Recognition of gamma-butyrobetaine dioxygenase by a minibinder

The target was gamma-butyrobetaine dioxygenase, the enzyme that completes carnitine biosynthesis, represented here by what may be a single domain.

Target sequence: MTGPDLPTSADRARPLVITKSDPSRLSIEWADGHRSEFSARRLRDLCPCARCVDELTGRPIHDPTSTAADIETARVALVGHYALSIGFTDGHSTGIYPFVMLRERGSVAGSEGAAPSA

Starting binder, 76 residues: QSSEFDEKELDEFVMEVLDKMFPDLGKEKRKIYYDDAKDLIKYNLDPEDFLKILKNPDMKKQFFRFLKKEIEEILN

A model of the two together, with the target as the first chain:
């Protein structure tokens, strides 16, 4: 019937390890071997909920210049196997971040090689 | 056993997804998308999470968008 495996775009966005070693950063290792890293600030600015993105037009409502430089994630929780629910220290907590979105927007796993040390 | 999906609610939700997000499907594609949507939901959610999403309109909207994209990418 089908082959022995069925990997699709789902494998590219299937998380294997999610690491939150400090409140300002989040890392995801994906099933296809790639890795994504996000700052809390970036996650706040990417928030896809209806308060941050106009649901009819897809335009951002949230102004990134309003995000505090010291913003942190206050809570990170799985929504099944498809997404993270993320709350922030500014009180905003309504964003649901699908792993496919996180994979698409997680550009830190760069082809430019290892990140230079400070 | 007791943590199984409510198949009636699952079927109703999938029909809502297809009606709202894929209104132009012909009958043959509708059957394929229906089966694939059920598989995607069960693959991506536990029954508890599915019920939570159904009760929260904002979560439900965000999940609708997710399903639409996934179905289009898998089948196209």
């Amino acid at each position: 019937m089908t082959g022995p495996d069925l990997p699709t775009s789902a494998d590219r966005a299937r998380p294997l390890v999610i690491t939150k070693s400090d409140p300002s950063r989040l890392s995801i290792e994906w099933a296809d071997g790639h890795r994504s890293e996000f700052s809390a600030r970036r996650l706040r600015d990417l928030c896809p909920c209806a308060r941050c993105v106009d649901e009819l037009t897809g335009r951002p409502i949230h102004d990134p210049t309003s995000t505090a430089a010291d913003i942190e994630t206050a809570r990170v929780a799985l929504v099944g196997h498809y997404a993270l629910s993320i709350g922030f220290t500014d009180g905003h907590s309504t964003g649901i971040y699908p792993f496919v979105m996180l994979r698409e927007r997680g550009s830190v796993a760069g082809s430019e090689g290892a990140a230079p040390s400070a | 056993q007791s943590s199984e999906f409510d198949e009636k609610e699952l079927d109703e939700f999938v029909m809502e997804v297809l009606d709202k997000m894929f209104p132009d499907l012909g009958k043959e594609k509708r059957k394929i998308y229906y089966d694939d949507a059920k598989d995607l939901i069960k693959y991506n959610l536990d029954p508890e999470d599915f019920l939570k999403i159904l009760k929260n309109p904002d979560m439900k909207k965000q999940f609708f968008r997710f399903l639409k994209k996934e179905i289009e990418e898998i089948l196209n």

The site on the target comprised strand residues V79, Y82, I96 and P98, helical V100, and loop residues P48 to A50, E55, G80, H81, T94 and G95. The binder met it with its fourth helix and the stretch from its second helix to its third. All structures, and all verdicts on whether binding rose, fell or held, came from computation rather than measurement. Each design was compared with the parent sequence, the best found up to that point.

Design 1. With D58E and R65K, predicted affinity was neither raised nor lowered, and the parent sequence was retained. In the fourth helix, R65 had hydrogen-bonded to the backbone of target P48, which lysine only brushed, while position 58 remained peripheral. Binder M59 and Q62 also lost some contacts, apparently at little cost.

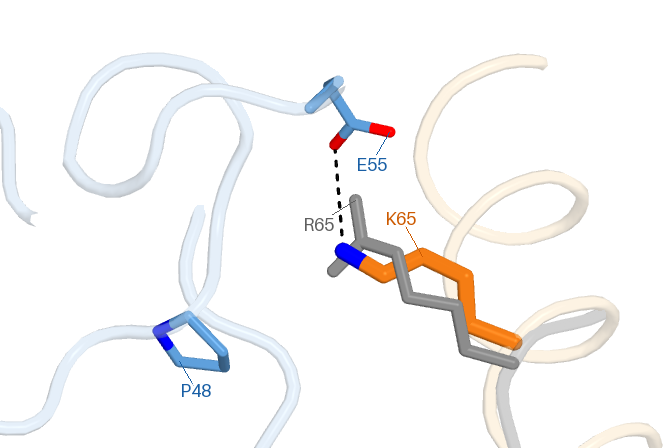
R65K beside target P48 and E55, with the old side chain gray, the new one orange and target residues blue. Each close-up shows one of several predicted models, with close polar atoms joined by dashes; the text goes by what most predictions agree on, which may be fewer bonds.

Design 2. N44Q and D49F made the binder a poorer predicted partner and were discarded. N44, in the second helix, had rested on target Y82 and formed a backbone-to-backbone hydrogen bond with H81. D49, in the third, had bonded to the backbone of target G80, which a phenyl ring cannot do. No reliable binding mode emerged, leaving the cause uncertain.

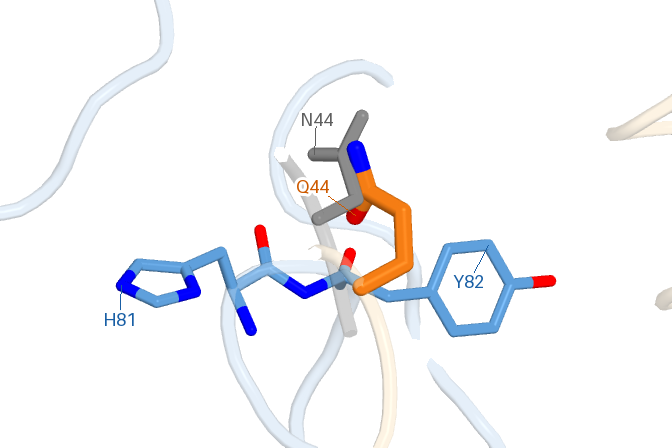
N44Q beside target H81 and Y82.

Design 3. The combination of D49E, M59T, K69E and E73I was predicted to weaken binding and was set aside. E49 kept the bond to target G80 but not the packing, and the shorter T59 reached target I96 but no longer V79. Charge reversal at 69 removed a salt bridge to target E104. A new contact between I73 and target S9 apparently did not compensate.

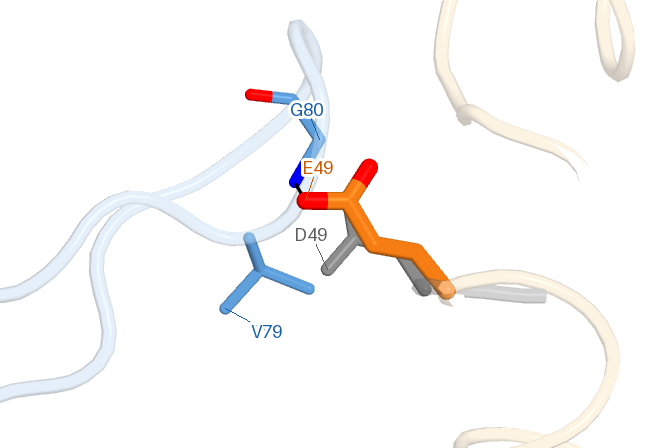
D49E beside target V79 and G80.

Design 4. A binder bearing F5Y and E72I was probably indistinguishable from the parent sequence in affinity, and did not replace it. Neither position, one in the opening loop and one in the fourth helix, engaged the target consistently before or after.

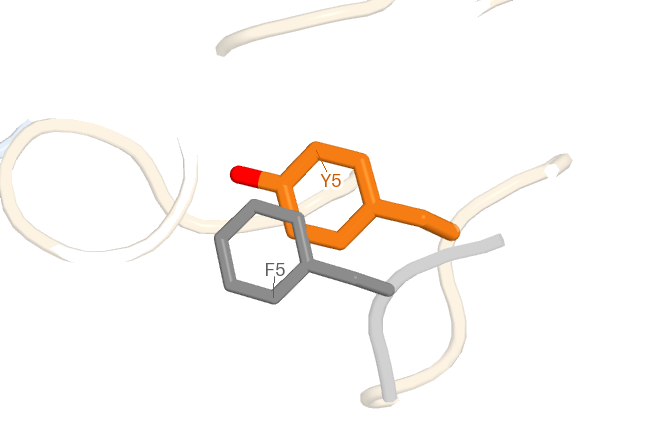
F5Y, with no target residue near enough to be drawn.

Design 5. Modelling suggested that L45H and D49A severely hindered recognition, and both were dropped. Loop residue L45 had lain against target V79 and Y82, a surface suited to an aliphatic side chain. Histidine brought polarity there, while alanine removed the carboxylate that bonded to target G80. Either could explain why the binder could no longer be placed with confidence.

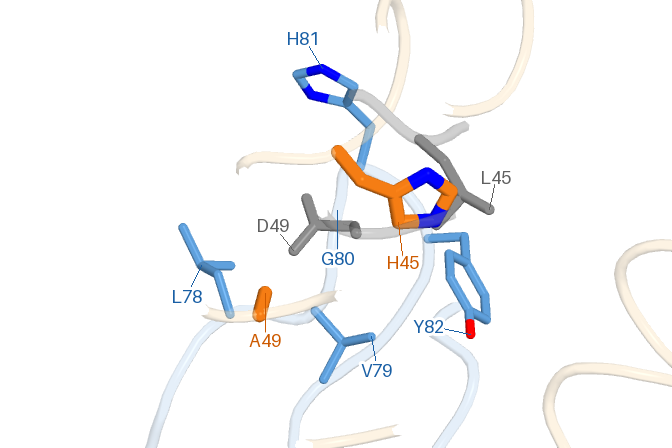
L45H and D49A beside target L78, V79, G80, H81 and Y82.

Design 6. With M59W, Q62Y, F66I and E73N, predicted affinity fell sharply, and the parent sequence stood. Binder M59 had covered target V79 and I96, Q62 had bonded to the backbone of T94 and I96, and F66 had contacted Y82, P98 and V100. Position 73 had no stable partner. No dependable complex was obtained; bulky rings at 59 and 62 and the loss of one at 66 plausibly spoiled the fourth helix's fit.

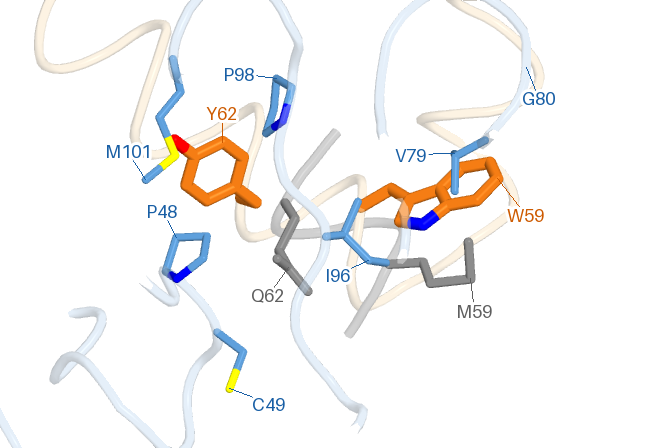
Q62Y and M59W near target P48, C49, V79, I96 and P98.

Design 7. Y43F, D49E, D58E and F63W together made the binder far weaker in prediction, and none was kept. Y43 and D58 had been marginal, whereas D49 had bonded to target G80 and F63 had leaned on target Y82. The geometry became uncertain. Since D49E and D58E had appeared in less damaging designs, the larger ring at 63 was a reasonable suspect.

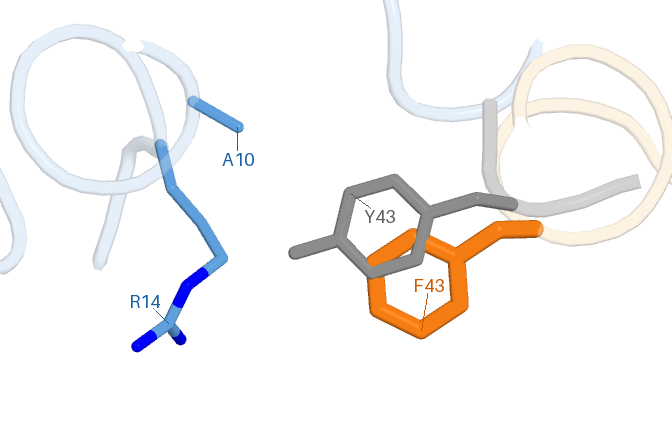
Y43F near target A10 and R14, with the variant laid onto the earlier design's pose.

Design 8. N44L and L45S were computed to weaken binding and were not adopted. L44 preserved the backbone bond to target H81 and the packing on Y82, adding a backbone bond to Y82, and binder D49 gained contact with target V79. S45, however, merely grazed target G80 and H81. Losing leucine's nonpolar cover of V79 and Y82 probably outweighed the gains.

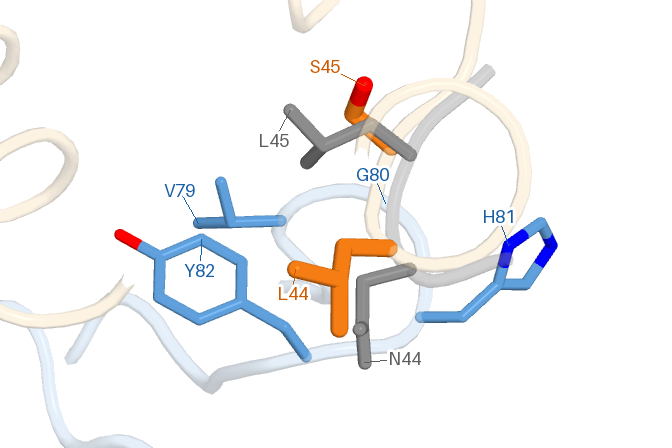
N44L and L45S beside target V79, G80, H81 and Y82.

Design 9. The binder carrying E9K and V17L was probably tighter, by prediction, and became the parent sequence. Both positions lay in the first helix, without lasting target contacts in either form. Binder I74 newly touched target M1, but the contacts offered no clear explanation.

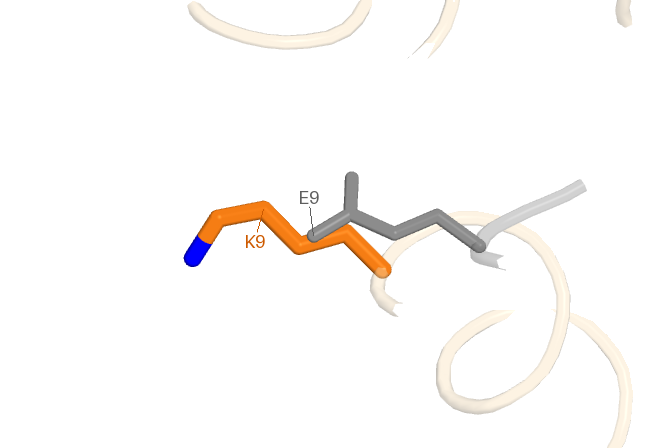
E9K, with no target residue near enough to be drawn.

Design 10. The model indicated that N44T and L45E greatly impaired recognition, so the parent sequence was unchanged. Both original residues had packed against target Y82, and no trustworthy arrangement was found without them. A charge in place of leucine would be costly to bury, and branched threonine may have disfavored the backbone geometry that paired with target H81.

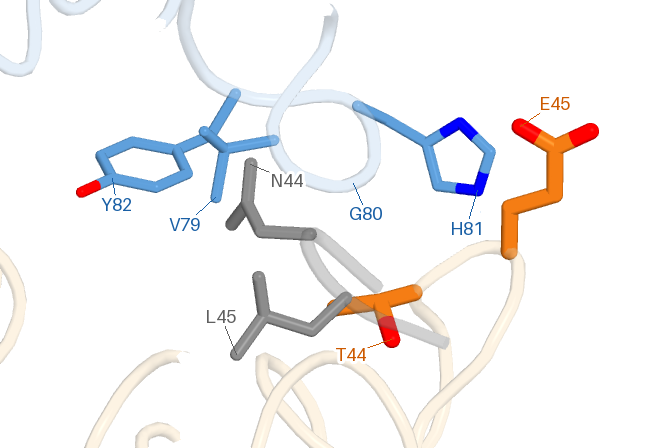
L45E and N44T beside target V79, G80, H81 and Y82, with the variant laid onto the earlier design's pose.

Design 11. With D39Y, N44S, L45A and E70D, expected affinity was much lower, and the set was abandoned. D39 and E70 had only skimmed target M1 and V100, respectively, while N44 and L45 had covered Y82. The binder's position was unresolved. Alanine, though nonpolar, was perhaps too short to stand in for leucine.

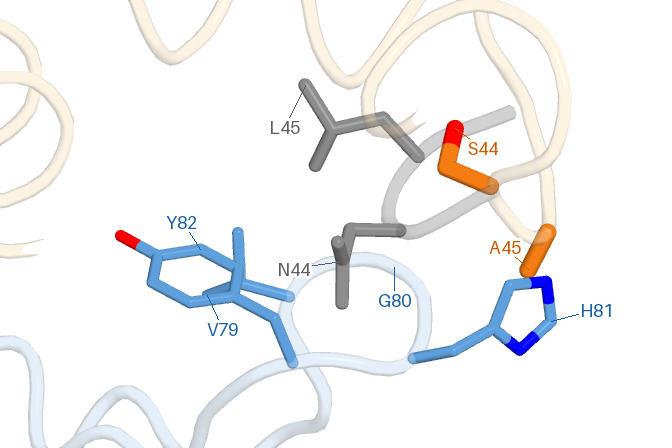
N44S and L45A beside target V79, G80, H81 and Y82, with the variant laid onto the earlier design's pose.

Design 12. G26S, N44A, K61M and E73A made the binder a better predicted partner, and all entered the parent sequence. A44 kept the backbone bond to target H81 and the contact with Y82, so neither required asparagine's amide. M61 gave up a salt bridge to target E55, A73 lost a faint touch on target S9, and loop position 26 stayed clear. Binder I74 also left target M1. Alanine's preference for helices may have helped, although no substitution was isolated.

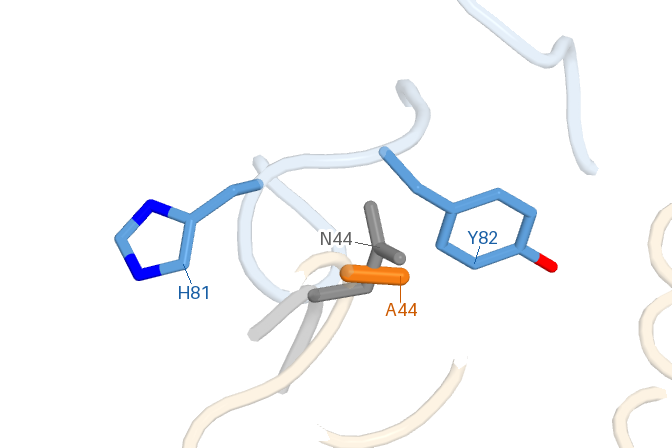
N44A beside target H81 and Y82.

Design 13. S2P and Y43D were predicted to strengthen binding and were carried forward. Position 2 made no persistent contact in either form. In the second helix, Y43 had packed against target A10, whereas aspartate only brushed H81. The ring was evidently dispensable, but the contacts did not account for the gain.

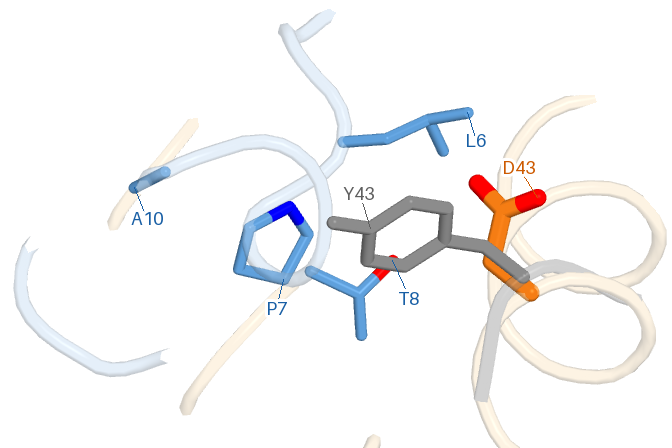
Y43D near target L6, P7, T8 and A10.

Design 14. P2S, K9E, D43Y and A44N, all returns to starting residues, gave a probably looser binder in the prediction and were rejected. Positions 2 and 9 stayed free of the target, 43 still grazed target H81, and 44 kept its hold on H81 and Y82. The difference may therefore have arisen in the binder's own conformation or charge.

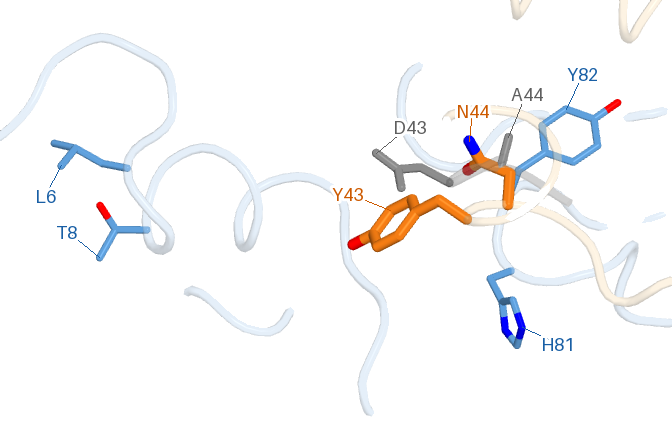
A44N and D43Y near target L6, T8, H81 and Y82.

Design 15. Modelling suggested that F63W and E70V strongly hindered recognition, and the parent sequence remained. F63 had packed on target Y82, while E70 had scarcely reached target V100. As in design 7, tryptophan at 63 coincided with the absence of a credible complex, suggesting too little room for an indole, although it was never tried alone.

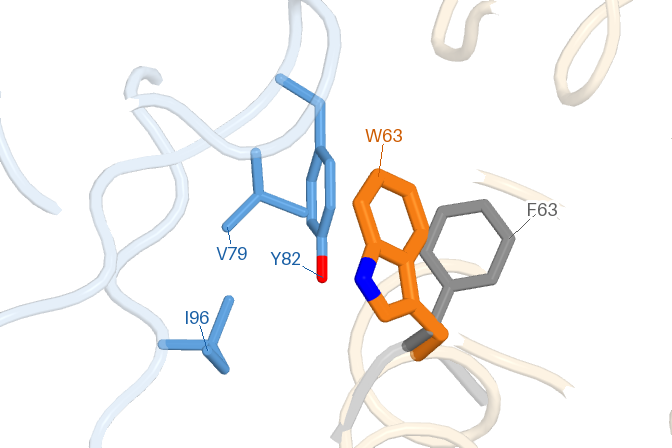
F63W beside target V79, Y82 and I96, with the variant laid onto the earlier design's pose.

Design 16. With D36E and Q62H, computed affinity dropped steeply, and neither was retained. Position 36, in the second helix, stayed out of contact. Glutamine at 62 had packed on target C49 and I96 and bonded to the backbone of both T94 and I96. Histidine kept the I96 interactions and touched P98, but lost C49 and T94, and the binder shifted. A rigid ring seemed unable to bridge the backbone as the flexible amide had.

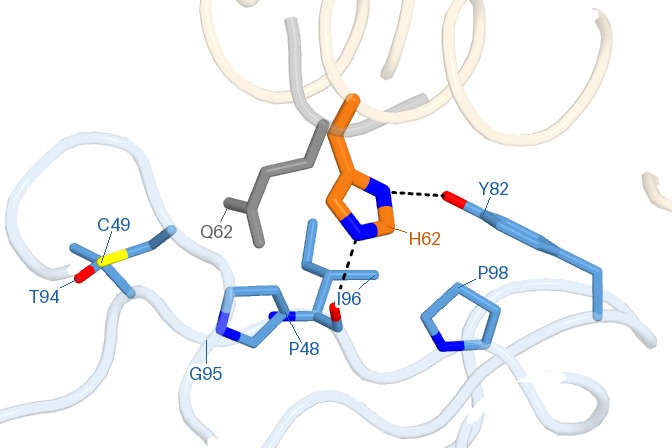
Q62H among target P48, C49, Y82, T94, G95, I96 and P98.

Design 17. D35E and K69D made no appreciable difference to predicted binding and were not taken up. Neither position held a steady contact before or after. The salt bridge from K69 to target E104 was already absent in this parent sequence, which may explain why charge reversal was tolerated.

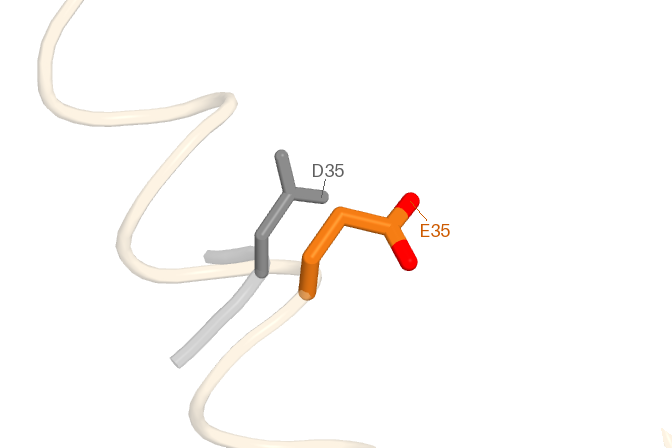
D35E, with no target residue near enough to be drawn.

Design 18. D39N and L40W, both in the second helix, were predicted to weaken binding greatly and were discarded. Position 39 remained uninvolved, while tryptophan reached target L6 and Y82, which leucine had not. Meanwhile binder A44 lost its packing on Y82, D46 its hydrogen bond to H81, and D49 its packing on G80. The indole probably pried this segment from its seat.

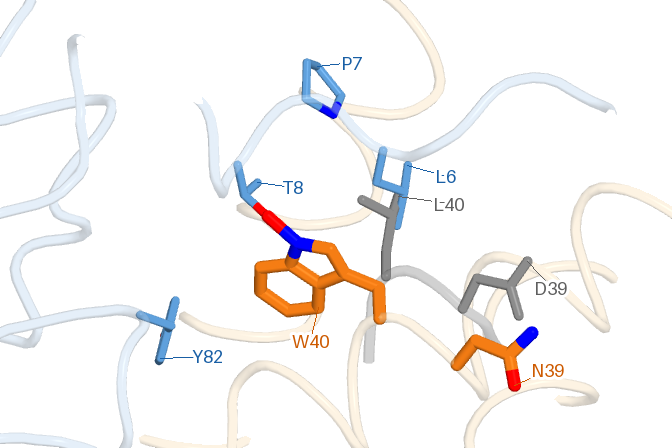
L40W and D39N near target L6, P7, T8 and Y82.

The best binder overall was design 13, carrying S2P, E9K, V17L, G26S, Y43D, N44A, K61M and E73A. It was predicted to bind far better than the starting sequence, with a confidently modelled interface.

Final sequence: QPSEFDEKKLDEFVMELLDKMFPDLSKEKRKIYYDDAKDLIKDALDPEDFLKILKNPDMKMQFFRFLKKEIEAILN

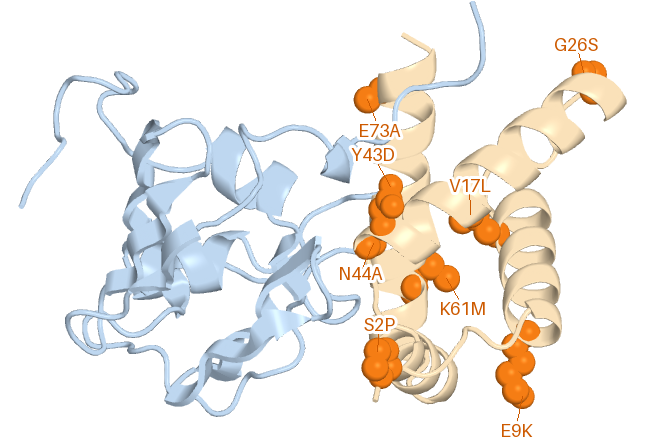
The final complex, with the target pale blue, the binder pale orange and side chains that differ from the start as orange spheres.

The predictions favored a close nonpolar fit around target Y82, supplied by binder A44, L45, F63 and F66. F66 extended this cover to target P98 and V100, and M59 covered V79 and I96. Alanine sufficed at 44, where the bond to target H81 came from the main chain.

They also favored polar groups able to reach the target's backbone: the amide of binder Q62 for T94 and I96, and the carboxylate of D49 for G80. Binder D46 bonded to target H81, D58 to the backbone of A50, and R65 to that of P48, although glutamate at 58 and lysine at 65 were tolerated together. Salt bridges to target E55 and E104 appeared unnecessary.

Disfavored designs included those with small or polar residues at binder position 45, rings at 62, tryptophan at 40, 59 or 63, or any tested replacement of D49. Because substitutions always came in groups, these assignments remained inferences. The predicted gains came from preserving the central contacts while altering residues around and beyond them.